The target is an RbsD/FucU domain-containing protein from Salinibacterium, possibly a single domain of it. Its binding site spans two helical stretches and neighbouring loops.

The target sequence: MISAPIIHPPILSALAAAGHKSTIMIADAHFAAATTAGRRATVAYLNFTEGTPLTSDVLATLMQMVPFERYTSMVTPDGFHSPVSAEVEALLGSDVPHDLLEREEFYDLIRGDDLILCIVTGDTRRFANVLVTVGVNTRSTVS

The starting binder, a 113-residue nanobody: QVQLQESGGGLVQPGGSLRLSCAASGTDLSLNVVGWYRQAPGKERELVASINNFDRTYYAESVEGRFTISRDNVKNTLYLQMNSLKPEDTAMYYCRDWTSSSWGQGTQVTVSS

This is the structural model for those sequences.
Amino acid sequence: MISAPIIHPPILSALAAAGHKSTIMIADAHFAAATTAGRRATVAYLNFTEGTPLTSDVLATLMQMVPFERYTSMVTPDGFHSPVSAEVEALLGSDVPHDLLEREEFYDLIRGDDLILCIVTGDTRRFANVLVTVGVNTRSTVS
Amino acid sequence: QVQLQESGGGLVQPGGSLRLSCAASGTDLSLNVVGWYRQAPGKERELVASINNFDRTYYAESVEGRFTISRDNVKNTLYLQMNSLKPEDTAMYYCRDWTSSSWGQGTQVTVSS
Repeated sequence: MISAPIIHPPILSALAAAGHKSTIMIADAHFAAATTAGRRATVAYLNFTEGTPLTSDVLATLMQMVPFERYTSMVTPDGFHSPVSAEVEALLGSDVPHDLLEREEFYDLIRGDDLILCIVTGDTRRFANVLVTVGVNTRSTVS
Repeated sequence: QVQLQESGGGLVQPGGSLRLSCAASGTDLSLNVVGWYRQAPGKERELVASINNFDRTYYAESVEGRFTISRDNVKNTLYLQMNSLKPEDTAMYYCRDWTSSSWGQGTQVTVSS
């Protein structure tokens, strides 16, 4: 067993191949990853039981290995405020750009060729999806 | 085996300042997403501030401009500098490490005239 924050073989392989501007979808348990994710994407299912892992748990673990420069979420219905959006901001920081896209535009990114990894979580909350964009590793904080 | 130990709470008058500390063992805070929550009696625990492994920060609107989160990587210690304290800041303050899903035991802050 390797000694690393992530030991999942398909996820490790996809992360090793990730480059600047590659995208990673962290999907809630409702998301139809098998029929939506682009042809280049690795689809990894972590949804063994309801509620575990949460989208925020997966994001926090990925951040130990990969820098993210922006994140994208889908516009939610009128009056709905997703608690996942607040969790993601708290993890990534308030100064990281956040793009809100309509459903069609969001799904175009998931179907697109820049998506290298789609991780399906056990998060059963509505709209608990986030697309994160791989940034450039800098020398300021991690190395 | 991750342990988080808060200190620095106390009684302070409105407008005063406190600095909370969270000493960590069994983890390296410089590699983690870490932060402060608070819980007032009868209320839900709420996120106050966080700092990630890239030194990016988040502040709840209620504390922005008054509180400052920071980390000392040599001491492996997280801080919360709380200025211009108000009675509504009265709560038990908890250190959290999201990366290990760990909590401290808390330190009480009371702001009272």

Numbering runs sequentially along each chain, with no antibody scheme. Every structure and binding effect here is computed, and none is measured.

At the start, the nanobody's CDR2 loop meets target Met63, Pro67 and much of the stretch from Glu89 to Val96. Val33 in CDR1, with Trp98 and Thr99 in CDR3, rests against the target's helices. Each variant is built from, and compared with, the best design so far, the incumbent.

## Positions 55 and 57

Do D55A and T57A give this binder better affinity than the starting design has? No, predicted affinity is far poorer.

Binder Asp55 has no steady contact, while Thr57 pairs its backbone with that of target Ser94. Alanine could keep that hydrogen bond, so the contacts do not explain why no reliable pose emerges. The starting design stays.

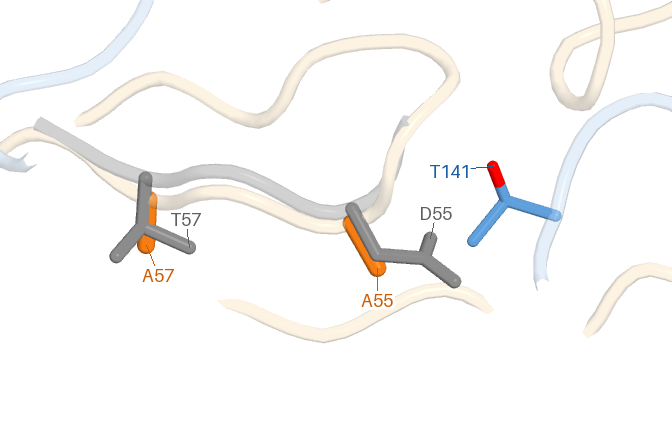
D55A and T57A overlaid on the incumbent's pose near target Thr141, with old side chains gray, new ones orange and target residues blue. Here and below, any dashes link polar atoms that lie close in one sampled model; some don't hold up in repeat predictions, and the text doesn't count them.

## Positions 57 and 58

Is it true that T57S with Y58D would impair recognition of the target? True, and severely, in the prediction.

Binder Tyr58 lies against target Glu89 and Ala90. Aspartate removes the ring and brings a negative charge near the glutamate, which may explain the uncertain docking, though Ser57 could contribute. Neither replacement is kept.

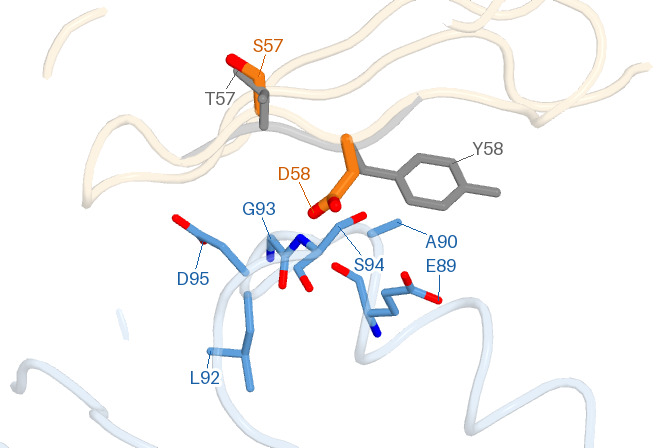
T57S and Y58D overlaid near target Glu89, Ala90 and Ser94.

## Positions 53 and 54

Is N53F with F54I favourable or unfavourable for binding? Strongly unfavourable, as modelled.

Binder Asn53 hydrogen-bonds to the backbone of target Met63, and Phe54 leans on target Pro67. A phenylalanine side chain cannot make that bond, and isoleucine offers proline no flat face. Either loss might leave the variant without a convincing fit, and it is set aside.

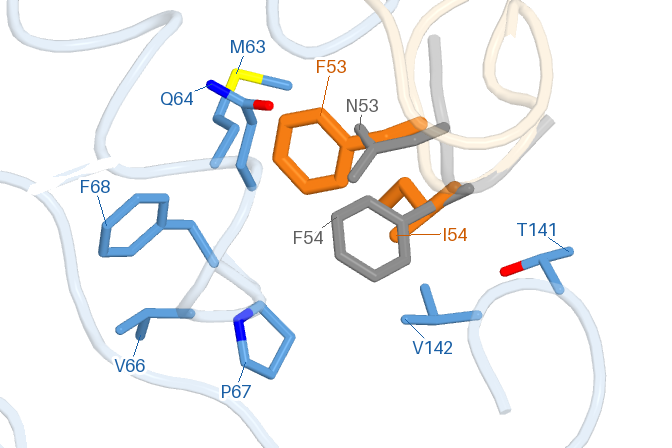
N53F and F54I overlaid near target Met63, Gln64 and Pro67.

## Positions 98 and 99

Is the variant with W98Q and T99D worth pursuing? No, it is predicted to bind far worse.

In the incumbent, Trp98 covers target Leu91 and Thr99 meets target Gln64; the variant cannot be placed confidently. Losing a large ring beside leucine is a plausible cause, but so is the new charge. Both replacements are dropped.

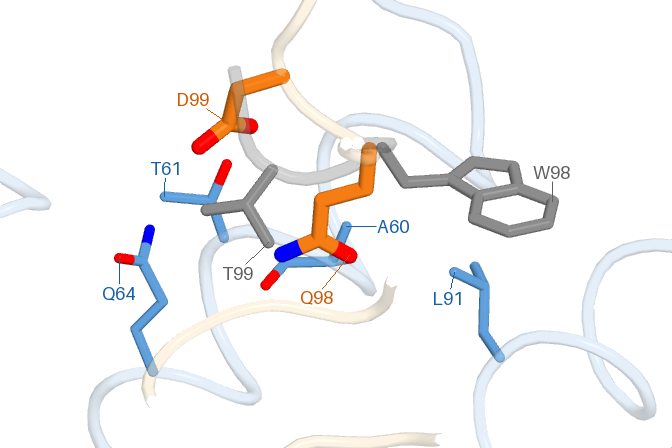
W98Q and T99D overlaid near target Ala60, Gln64 and Leu91.

## Position 99

Does T99R give better affinity than the incumbent has? Yes, predicted affinity is better.

Threonine packs against target Gln64, whereas arginine only grazes Thr61 and Gln64. The gains appear nearby: binder Asn32 now hydrogen-bonds to Gln64, and Trp98 reaches target Ala60 and Glu87. The benefit may therefore be indirect, through how the loops settle. T99R is carried forward.

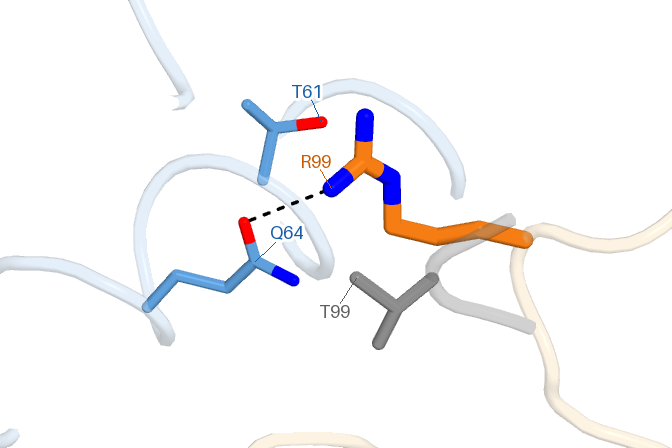
T99R beside target Thr61 and Gln64.

## Positions 54 and 58

F54D with Y58N would impair recognition: true or not? True, computed recognition falls sharply.

Binder Phe54 rests on target Pro67 and Arg139, and Tyr58 on target Glu89 and Ala90. Small polar side chains probably cannot cover the same surfaces, and no dependable pose remains. The T99R design stays.

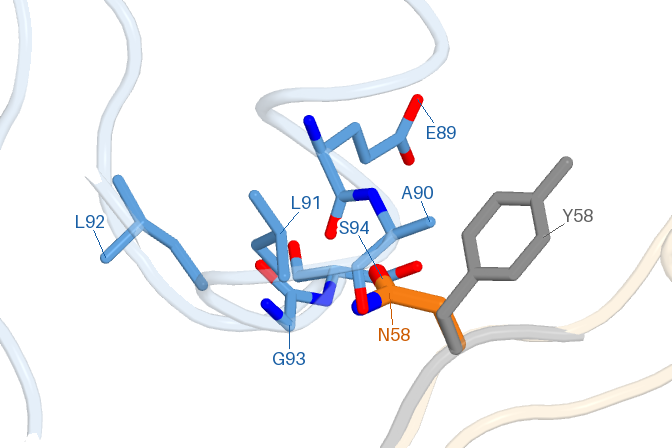
Y58N overlaid near target Glu89 and Ala90.

## Positions 32 and 52

Would you call N32F with N52D favourable or unfavourable? The prediction is heavily unfavourable.

Binder Asn32 bonds to target Gln64, while Asn52 touches target Met63 and bonds to the backbone of Leu91 and Leu92. Neither new side chain normally donates a hydrogen bond, and aspartate may repel backbone oxygens. The docking becomes uncertain, and the pair is discarded.

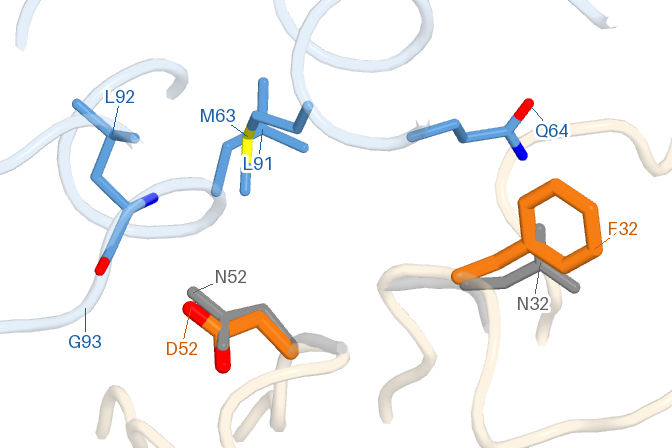
N32F and N52D overlaid near target Met63, Gln64, Leu91 and Leu92.

## Positions 53 and 99

Is a variant carrying N53D and R99H worth taking further? No, its modelled binding is far weaker.

Binder Arg99 only brushes the target, so suspicion falls on losing the Asn53 amide that bonds to the backbone of target Met63. Yet position 99 has already mattered, and with no trustworthy pose, histidine cannot be cleared. The incumbent holds.

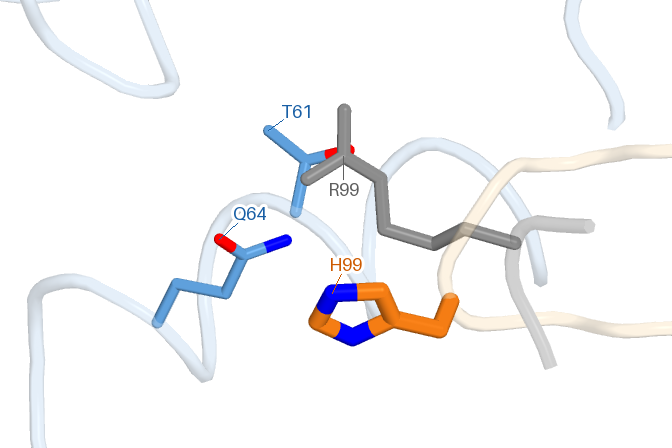
R99H beside target Thr61 and Gln64.

## Positions 29 and 53

Do L29S and N53F raise affinity above the incumbent's? No, expected affinity is much poorer.

Binder Leu29 has no lasting target contact, though it may support CDR1. Phenylalanine at 53 again removes the group that bonds to target Met63, and again the fit is unresolved. The repetition is suggestive without isolating N53F. Neither replacement stays.

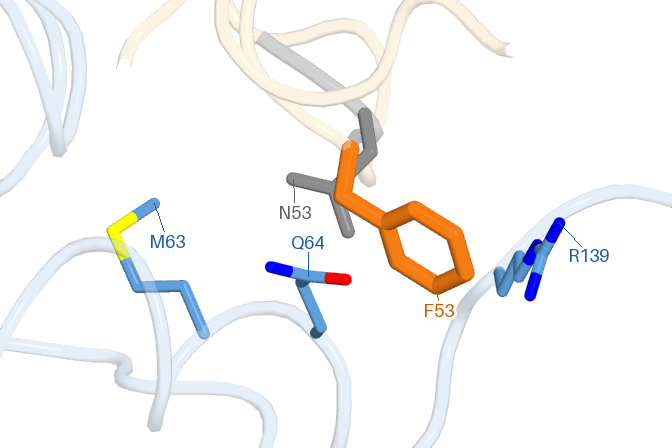
N53F beside target Met63, Gln64 and Arg139.

## Positions 53 and 57

Would it be true to say that N53Q with T57Q impairs recognition? It would, by a large predicted margin.

Glutamine keeps the amide of binder Asn53 but adds a carbon, perhaps overshooting the backbone of target Met63. At 57, it might disturb the backbone pairing with target Ser94. No clear binding mode appears, and the incumbent remains.

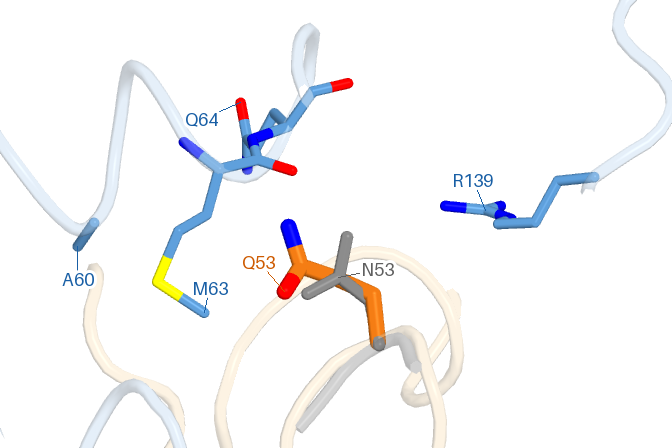
N53Q overlaid near target Met63, Gln64 and Arg139.

## Positions 33 and 54

Are V33I and F54Y together favourable or unfavourable for binding? Favourable, according to the prediction.

Binder Ile33 keeps valine's contacts with target Met63 and Leu91 and adds Ala60. Tyr54 stays on target Pro67, packs against Met63 in place of Arg139, and hydrogen-bonds to the backbone of Met63 and Val66. One extra carbon and one hydroxyl seem to extend an existing fit, although binder Trp98 loses a contact with target Ala90. The replacements share the credit, and both enter the incumbent.

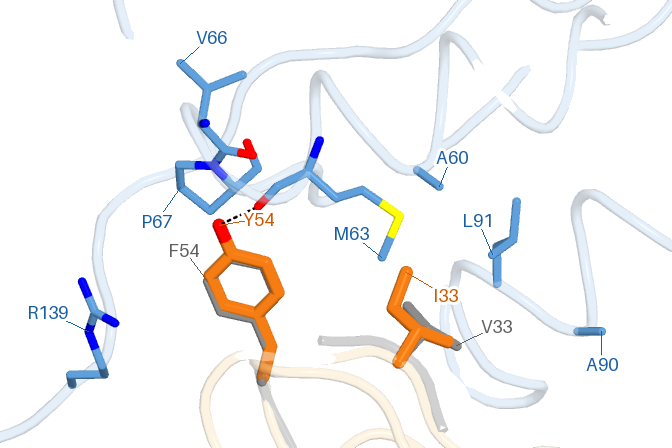
V33I and F54Y among target Ala60, Met63, Val66, Pro67 and Leu91.

## Positions 33 and 58

Does the variant with I33M and Y58L merit pursuit? No, it is computed to bind far worse.

Binder Ile33 nestles among target Ala60, Met63 and Leu91, where flexible methionine may fit less well. Leucine lacks the ring that Tyr58 lays on target Glu89 and Ala90. Both newcomers are hydrophobic, yet no secure pose results, suggesting that shape matters too. Neither is retained.

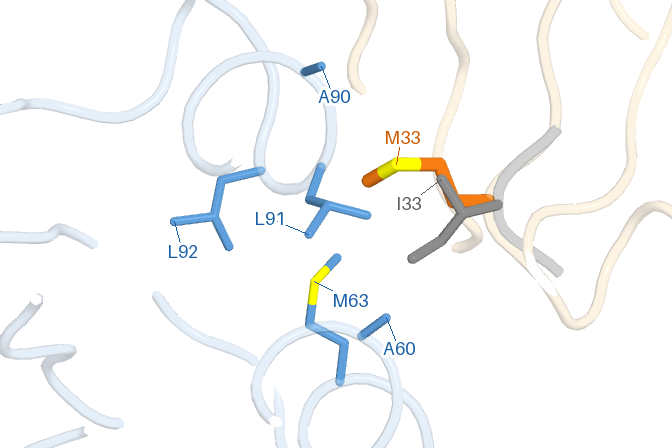
I33M overlaid near target Ala60, Met63 and Leu91.

## Position 54

Does Y54I improve on the incumbent's affinity? No, modelled affinity is far poorer.

This replacement alone leaves the binder without a reliable placement. Isoleucine has neither a ring to set against target Met63 and Pro67 nor a hydroxyl for the backbone of Met63 and Val66, which likely accounts for the loss. Tyr54 stays.

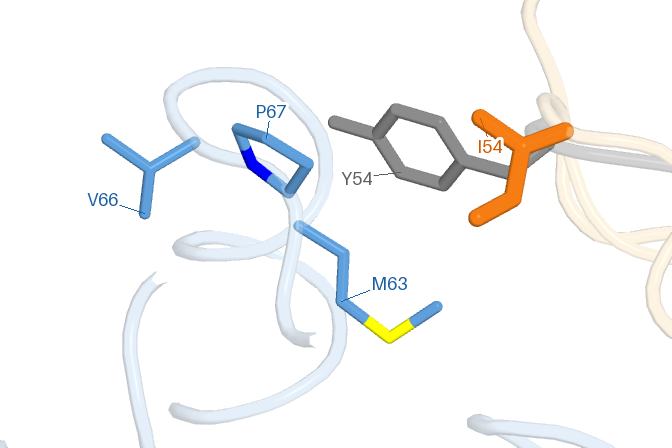
Y54I overlaid near target Met63, Val66 and Pro67.

## Positions 50 and 99

Is it true that S50R with R99F would impair recognition? Not true; recognition is predicted to improve.

Binder Arg50 bonds to the backbone of target Ala90, as serine does. Where Arg99 skims the surface, Phe99 settles against target Ala60, Thr61 and Gln64, and binder Trp98 gains packing and a hydrogen bond with target Asp57. A ring covering the helix is a likely explanation, though its effect is not separated from that of Arg50. Both are carried forward.

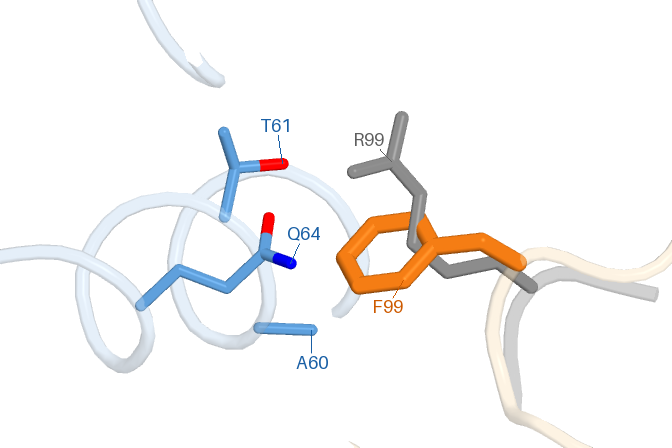
R99F beside target Ala60, Thr61 and Gln64.

## Positions 50 and 56

Is R50Y with R56A favourable or unfavourable? Unfavourable for predicted binding.

Binder Tyr50 touches target Ala90 but gives up the hydrogen bond. Arg56 forms a salt bridge with target Asp95 and lies against Val96, whereas alanine scarcely reaches Leu92 and Gly93. Binder Trp98 trades packing on target Asp57 for Glu87, and Phe99 loses target Gln64. The missing polar bonds may explain the decline, and the incumbent stands.

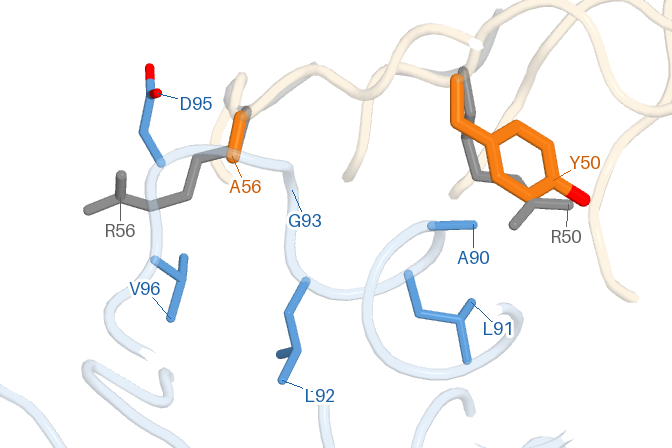
R50Y and R56A near target Ala90, Asp95 and Val96.

## What this target wants

The best design overall carries V33I, S50R, F54Y and T99F. It is predicted to bind far better than the start, with a confidently modelled interface.

Its sequence: QVQLQESGGGLVQPGGSLRLSCAASGTDLSLNIVGWYRQAPGKERELVARINNYDRTYYAESVEGRFTISRDNVKNTLYLQMNSLKPEDTAMYYCRDWFSSSWGQGTQVTVSS

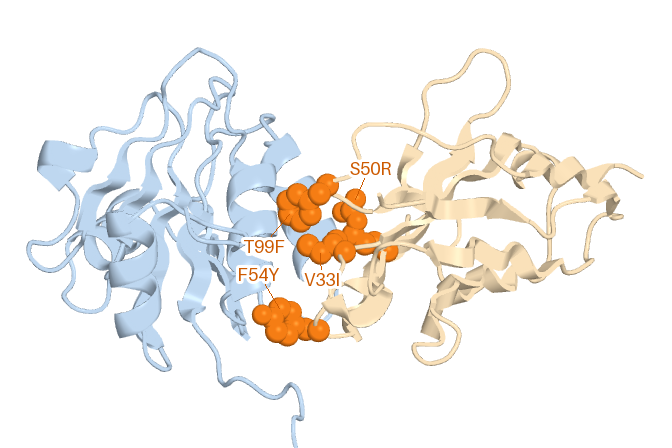
The final complex, with the target pale blue, the binder pale orange and side chains that differ from the start as orange spheres.

The predictions favour a binder that covers the target's helices with nonpolar surface: branched Ile33 against Ala60, Met63 and Leu91, tryptophan at 98 spanning Asp57, Ala60 and Leu91, and phenylalanine at 99 over Ala60, Thr61 and Gln64. They also favour tyrosines at 54, against target Pro67, and at 58, against target Glu89 and Ala90.

Around that packing, the preferred CDR2 hydrogen-bonds to the target's backbone through the side chains of Arg50, Asn52, Asn53 and Tyr54 and the backbone of Thr57, while Arg56 pairs with target Asp95.

The predictions discourage removing the rings at 54, 58 or 98, replacing the asparagines at 52 or 53, trimming Arg56, or introducing aspartate at the contact positions tried. Of these warnings, only the one for position 54 rests on a single replacement; the others are inferred from pairs.